# Redesigning a minibinder against a Pseudomonas YlbF family regulator

The target was a YlbF family regulator from Pseudomonas.

Target sequence: MDMQALKQTAIELRKQLELYKAKEPAALALYGQMESLISAAERGEIDTEVEARNIPGHRIMDESNLRNYRALSVAYSNFYVELIDGRSSDTLKIIEDIMKKVRP

Starting binder: MKSLEELLEEVIKEFIKRSVKSLEEAKKNIDKYEMLLKYFLFMFLEEVLGIDPENFNVSVYIDVDDDGILVEVDIYFLDKGAVLPIKFRIN

All structures and binding changes described here were predicted by computation, not measured.

## Round 1: Lys32→Tyr and Phe44→Lys

In the binder's second helix, Lys32 rested against target Ile84, and Phe44 against target Val102. Predicted affinity for the double substitution was severely compromised, so the starting design remained the parent, the best design so far.

Tyr32 kept the Ile84 contact and hydrogen-bonded to target Thr91, but Lys44 only grazed the target. Trading an aromatic ring for a charge beside a hydrophobic patch was plausibly costly, though neither substitution was tested alone.

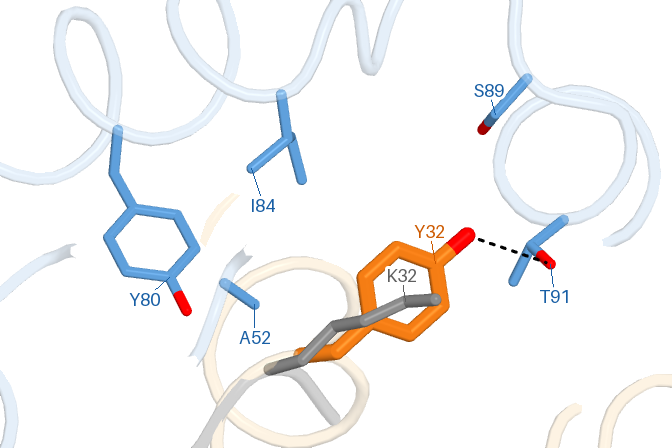
Binder Lys32→Tyr near target Ile84 and Thr91, with the old side chain gray, the new one orange and target residues blue. The close-ups each come from a single predicted structure, whose polar contacts are dashed; the text counts only contacts that most of the models share.

## Round 2: Arg18→Tyr and Met35→Ile

Arg18, in the binder's first helix, touched target Ile94 and formed a salt bridge with Asp97. Met35, in the second, lay against target His58, Tyr76, Ser77 and Tyr80. The model said the pair greatly weakened the interface, and it was dropped.

Tyr18 lost the salt bridge, while Ile35 kept methionine's neighbors. Isoleucine's branched side chain may have suited the helix less well, but the contacts did not single out a cause.

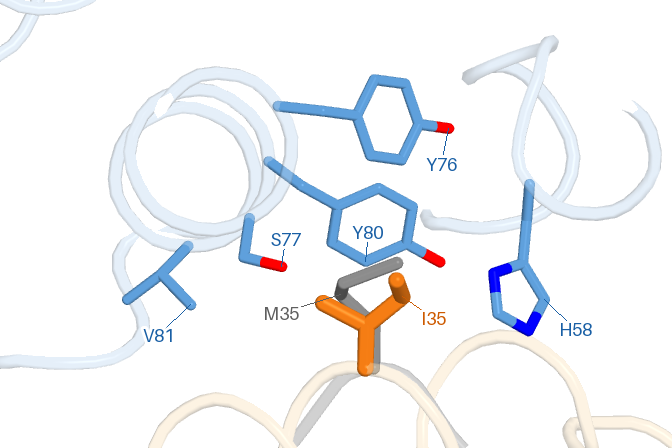
Binder Met35→Ile among target His58, Tyr76, Ser77 and Tyr80.

## Round 3: Phe56→Val

Phe56, on the binder's first strand, lay against target Arg70 and also made a backbone hydrogen bond to it. In silico, valine lowered affinity, so the parent stayed.

The backbone bond survived, but the packing disappeared, suggesting that valine was too short to replace the ring. Elsewhere, binder Lys38 lost its salt bridge to target Asp62.

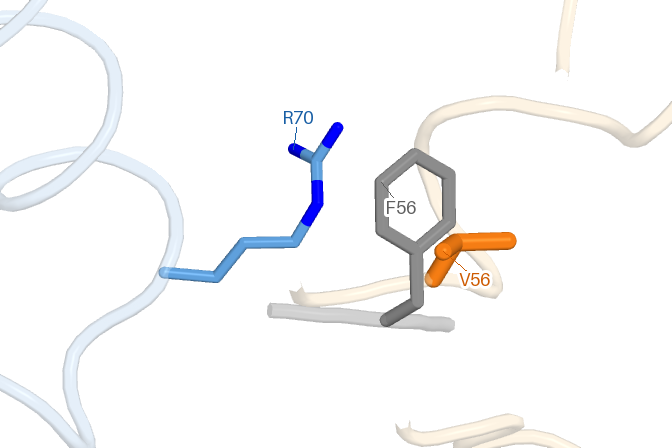
Binder Phe56→Val beside target Arg70.

## Round 4: Glu14→Leu, Glu47→Lys and Phe56→Tyr

In the binder's first helix, Glu14 touched target Ile98 and paired with Lys101. Glu47, in the second, met target Met99, and Phe56 held target Arg70. Introduced together, the substitutions were a predicted setback for binding and were not kept.

Leu14 still reached Ile98 but could not form the salt bridge. Lys47 stayed on Met99, and Tyr56 added a hydrogen bond to Arg70. That extra bond evidently did not offset the costs, whose source remained unclear.

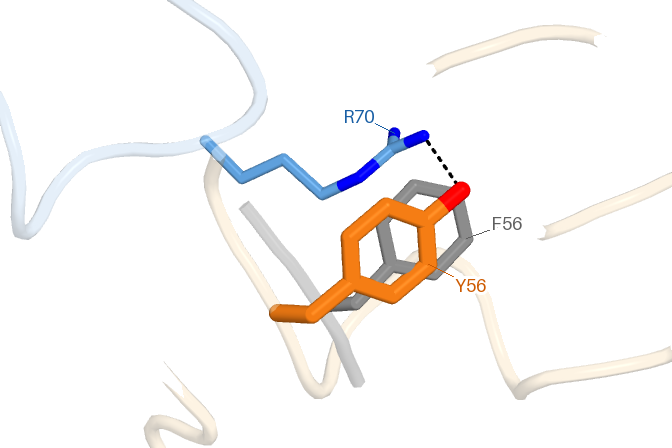
Binder Phe56→Tyr beside target Arg70.

## Round 5: Glu34→Asn and Met43→Ser

Along the binder's second helix, Glu34 hydrogen-bonded to target His58, and Met43 leaned on target Ile95. The variant was computed as likely looser than the parent and was set aside.

Asn34 made no lasting contact, and Ser43 touched target Met99 instead of Ile95. Both side chains had become shorter, so lost reach and reduced hydrophobic cover were reasonable suspects.

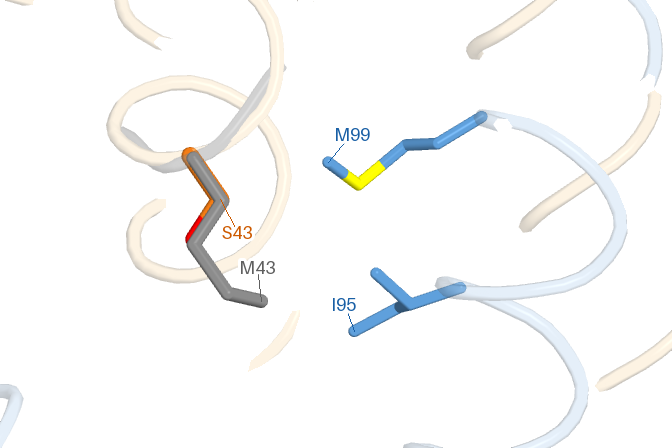
Binder Met43→Ser near target Ile95 and Met99.

## Round 6: Glu34→Leu and Tyr76→Ala

Binder Glu34 engaged target His58, while the binder's own Tyr76, on its second strand, lay against target Arg67. Compared with the parent, the substitutions produced looser predicted binding and were discarded.

Leu34 only brushed target Asp62, and Ala76 had no steady partner. Leucine's side chain cannot hydrogen-bond and alanine offers little surface, so either could have contributed.

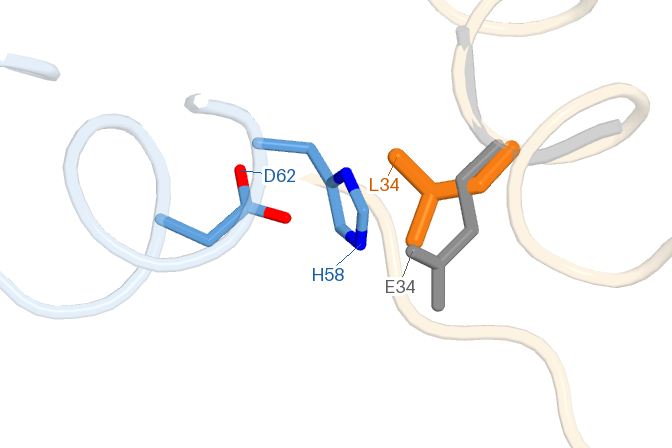
Binder Glu34→Leu near target His58 and Asp62.

## Round 7: Asp31→Pro

Asp31, early in the binder's second helix, made only glancing contact with target His58 and Tyr80. Predicted affinity improved with proline, and this variant became the parent.

Pro31 settled against His58. Binder Lys38 also exchanged its salt bridge to target Asp62 for hydrogen bonds to Ser73 and Ser77. Proline is often tolerated near the start of a helix, and here its rigid ring may have steadied the backbone while giving the histidine a nonpolar surface.

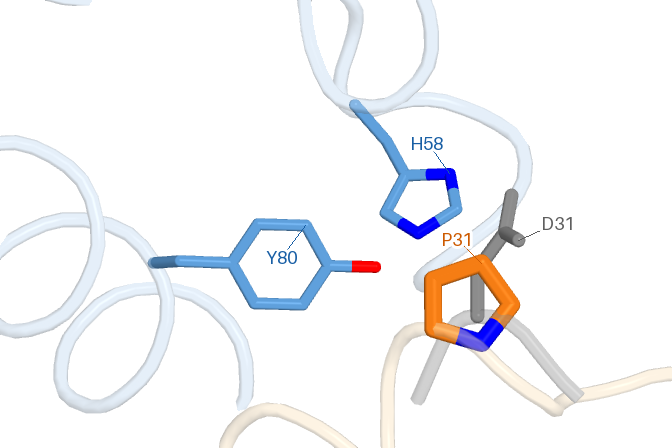
Binder Asp31→Pro near target His58 and Tyr80.

## Round 8: Lys32→Ser, Leu36→Arg and Glu54→Val

Binder Lys32 and Leu36 both touched target Ile84, with Leu36 also reaching Gly86. Glu54, in a binder loop, skimmed target Arg70. The model said the trio weakened the interface sharply, and the parent was retained.

The binder shifted on the target. Ser32 and Arg36 left Ile84, and binder Phe15 lost target Ile94, Ile95 and Ile98, although Val54 gained a backbone hydrogen bond to Arg70. A charged arginine in leucine's hydrophobic spot may have helped displace the binder.

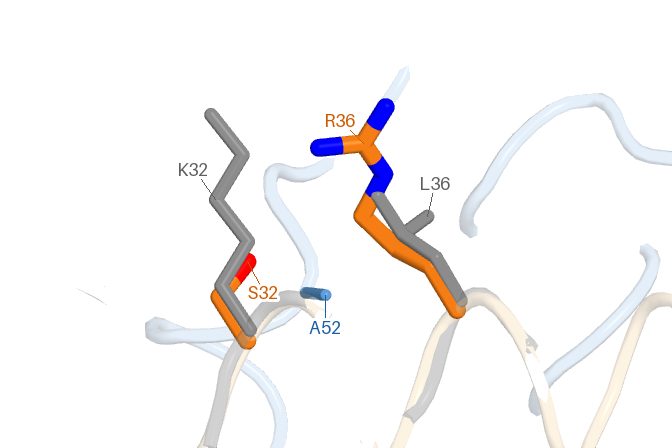
Binder Leu36→Arg and Lys32→Ser near target Ala52, with the old binder overlaid on the new pose.

## Round 9: Lys32→Met and Pro53→Ile

Binder Lys32 met target Ile84, and the loop residue Pro53 made a backbone hydrogen bond to target Arg70. In silico, the pair lowered affinity steeply, so neither was kept.

Both contacts persisted. Met32 added contacts with target Ala52 and Tyr80, and Ile53 nestled against Arg70, so the local contacts did not explain the drop. Removing proline may have loosened the loop, and elsewhere binder Lys38 lost its hold on target Ser77.

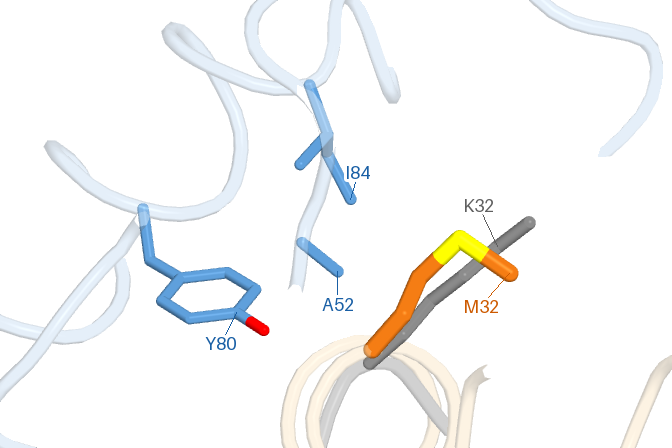
Binder Lys32→Met near target Ala52, Tyr80 and Ile84.

## Round 10: Asn29→Leu, Lys32→Trp and Val48→Trp

Along the binder's second helix, Asn29 grazed target Ala52, Lys32 touched target Ile84, and Val48 sat against target Met99 and Arg103. Introduced into this binder, the substitutions were a major predicted setback and went no further.

Leu29 found no stable contact, Trp32 reached Ala52 and Ile84, and Trp48 left Met99 to lie along target Val102, Arg103 and Pro104. Two bulky rings may have disturbed the helix's fit, consistent with binder Lys38 losing its bond to target Ser73.

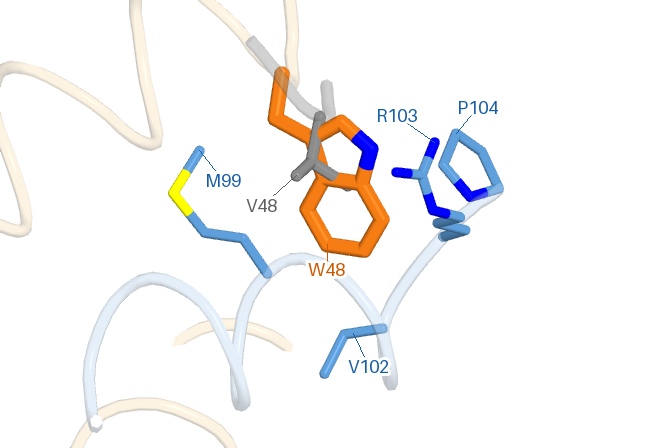
Binder Val48→Trp near target Met99, Val102, Arg103 and Pro104.

## Round 11: Met35→Gln and Ser59→Asn

Binder Met35 lay against target Tyr76, Ser77 and Tyr80, while Ser59, on the binder's first strand, had no regular partner. The variant was computed as likely tighter than the parent and replaced it.

Gln35 stayed against Ser77 and Tyr80 and added a hydrogen bond to Ser77, while Asn59 reached target Arg67. Glutamine is about as long as methionine, and its polar tip probably suited the serine hydroxyl, though either substitution could have supplied the gain.

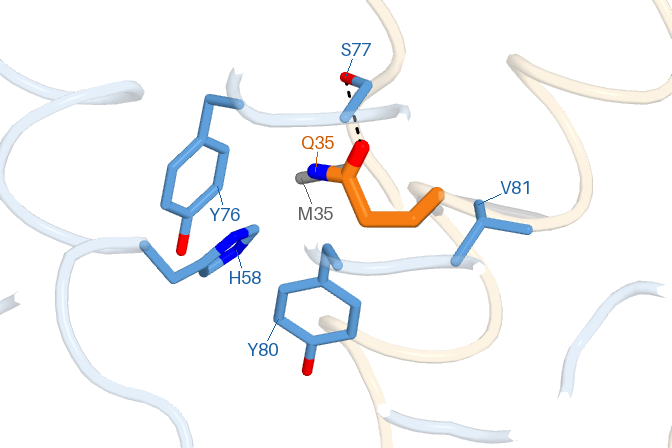
Binder Met35→Gln among target His58, Tyr76, Ser77 and Tyr80.

## Round 12: Pro31→Asp, Gln35→Met and Met43→Phe

Binder Pro31 touched target His58 and Tyr80, Gln35 bonded to target Ser77, and Met43 met target Ile95. Compared with the parent, the three substitutions produced far looser modelled binding and were rejected.

Asp31 hydrogen-bonded to His58, and Phe43 covered target Ile95 and Met99, but the hydrogen bonds to Ser77 from binder positions 35 and 38 vanished. Reversing two previously adopted substitutions probably contributed, leaving phenylalanine's own effect unknown.

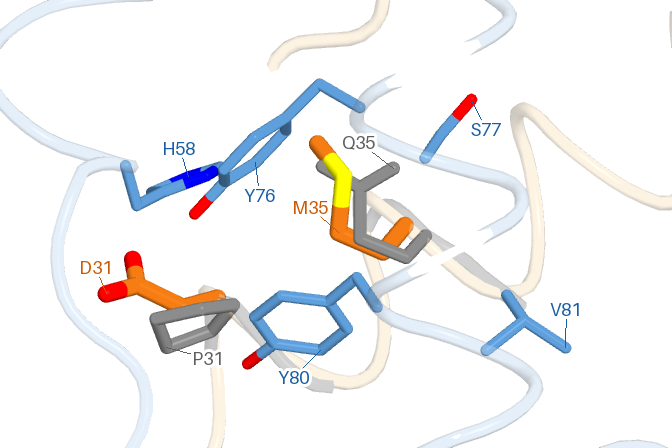
Binder Gln35→Met and Pro31→Asp near target His58, Ser77 and Tyr80.

## Round 13: Val11→Ala, Phe44→Tyr and Glu47→Lys

Binder Val11, in the first helix, touched target Ile98. In the second, Phe44 met target Val102 and Glu47 met target Met99. Predicted affinity for the combination improved, making it the new parent.

Tyr44 kept its packing and hydrogen-bonded to the backbone of Val102, while Lys47 stayed on Met99. Binder Ala11 and Glu10 now met Val102 too, and binder Leu7 reached target Arg103 and Pro104. The smaller alanine may have made room for the target's tail while the tyrosine hydroxyl secured it, but neither effect was isolated.

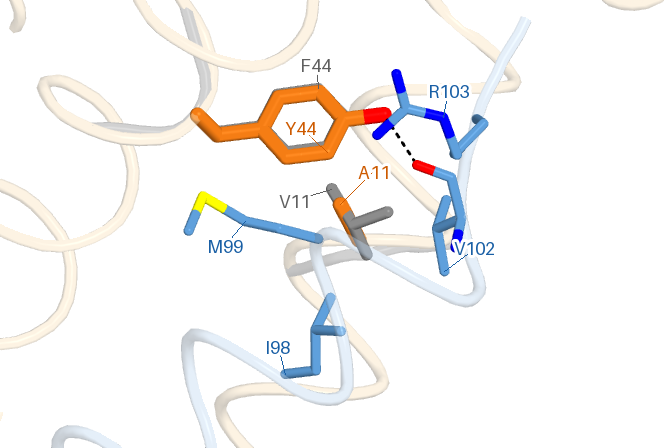
Binder Phe44→Tyr and Val11→Ala near target Ile98, Met99, Val102 and Arg103.

## Round 14: Phe40→Leu, Tyr44→Phe and Pro53→Asp

In the binder's second helix, Phe40 covered target Ile95 and Ile98, and Tyr44 bonded to target Val102. The backbone of binder Pro53 held target Arg70. The model said these substitutions greatly weakened the interface, so the parent stood.

Leu40 kept the same neighbors and Asp53 gained a salt bridge to Arg70. However, Phe44 lacked the hydrogen bond, and binder Leu7 and Ala11 lost Val102. A weaker grip on the tail was one plausible cause, and a more flexible loop another.

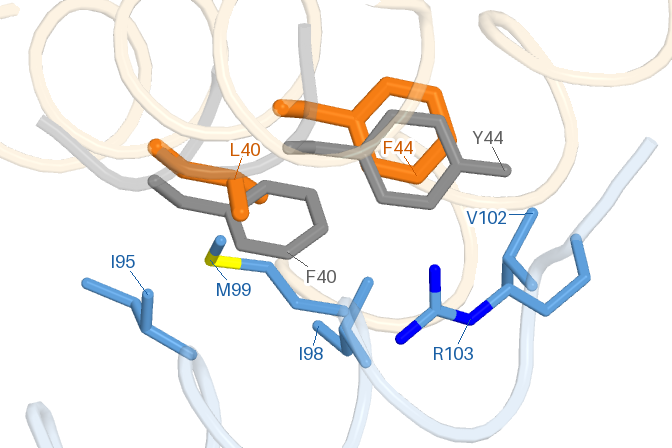
Binder Phe40→Leu and Tyr44→Phe near target Ile95, Ile98, Met99 and Val102.

## Round 15: Glu10→Asn, Lys38→Asp and Phe56→Asp

Binder Glu10 touched target Val102, Lys38 hydrogen-bonded to target Ser73 and Ser77, and Phe56 made its backbone bond to target Arg70. In silico, the trio lowered affinity by a wide margin and was dropped.

Asn10 lost contact, and Asp38 scarcely reached Ser77, probably being too short to span the serines. Asp56 formed a salt bridge with Arg70, which apparently could not compensate.

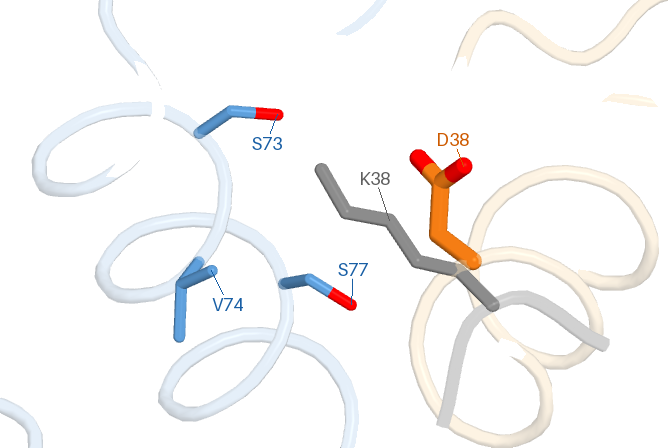
Binder Lys38→Asp near target Ser73, Val74 and Ser77.

## Round 16: Arg18→Ala, Lys32→Ile and Glu54→Asp

Binder Arg18 touched target Ile94 and Ile98 and paired with Asp97, but sat near the like-charged Lys101. Binder Lys32 skimmed target Ala52, Tyr80 and Ile84, and binder Glu54 paired with target Arg70. Compared with the parent, the substitutions produced roughly equivalent predicted binding, and the parent was kept.

Ala18 and Asp54 gave up the salt bridges, while Ile32 settled against Ala52 and Ile84 and binder Glu14 regained its bridge to Lys101. Better packing and less repulsion may have balanced the losses.

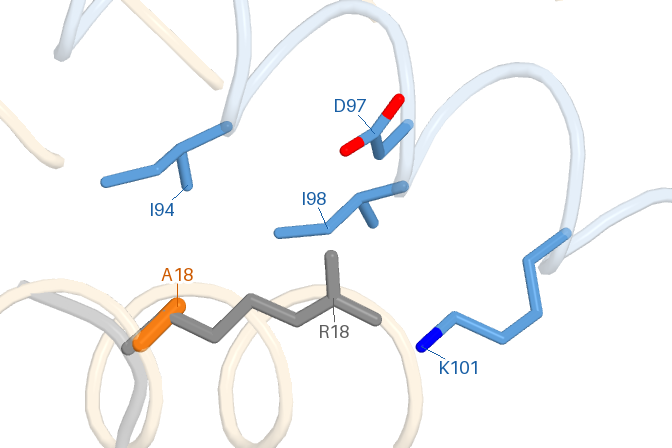
Binder Arg18→Ala near target Ile94, Asp97, Ile98 and Lys101.

## What this target wants from a binder

The best design came from round 13 and was predicted, with a confidently modelled interface, to bind far better than the start. It carried Val11→Ala, Asp31→Pro, Met35→Gln, Phe44→Tyr, Glu47→Lys and Ser59→Asn.

Final binder: MKSLEELLEEAIKEFIKRSVKSLEEAKKNIPKYEQLLKYFLFMYLEKVLGIDPENFNVNVYIDVDDDGILVEVDIYFLDKGAVLPIKFRIN

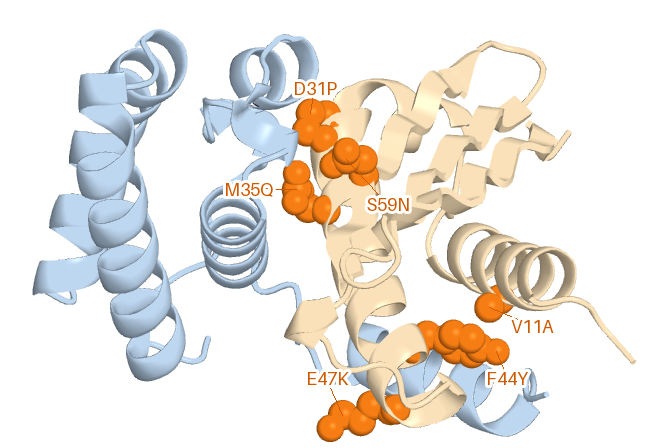
The final complex, with the target pale blue, the binder pale orange and side chains that differ from the start as orange spheres.

The predictions favored hydrophobic cover from binder Phe15, Tyr39, Phe40, Met43 and Val48 over the target patch of Ile94, Ile95, Ile98 and Met99, with binder Leu36 on target Ile84. Near target Val102, they favored a small residue at binder position 11 together with a hydrogen-bonding aromatic at 44.

Target Ser73 and Ser77 were best served by long polar side chains, the binder's Gln35 and Lys38. Proline at binder position 31, against target His58, was the only predicted gain traced to a single substitution. Beside target Arg70, the favored designs kept binder Pro53 and Phe56.

The predictions argued against valine at binder position 56 and, less certainly because the substitutions came in groups, against charges at 36 and 44, short side chains at 38 and 43, and tryptophans at 32 and 48. Extra salt bridges to target Arg70 rescued no variant. The favored designs added hydrogen bonds while keeping their hydrophobic packing.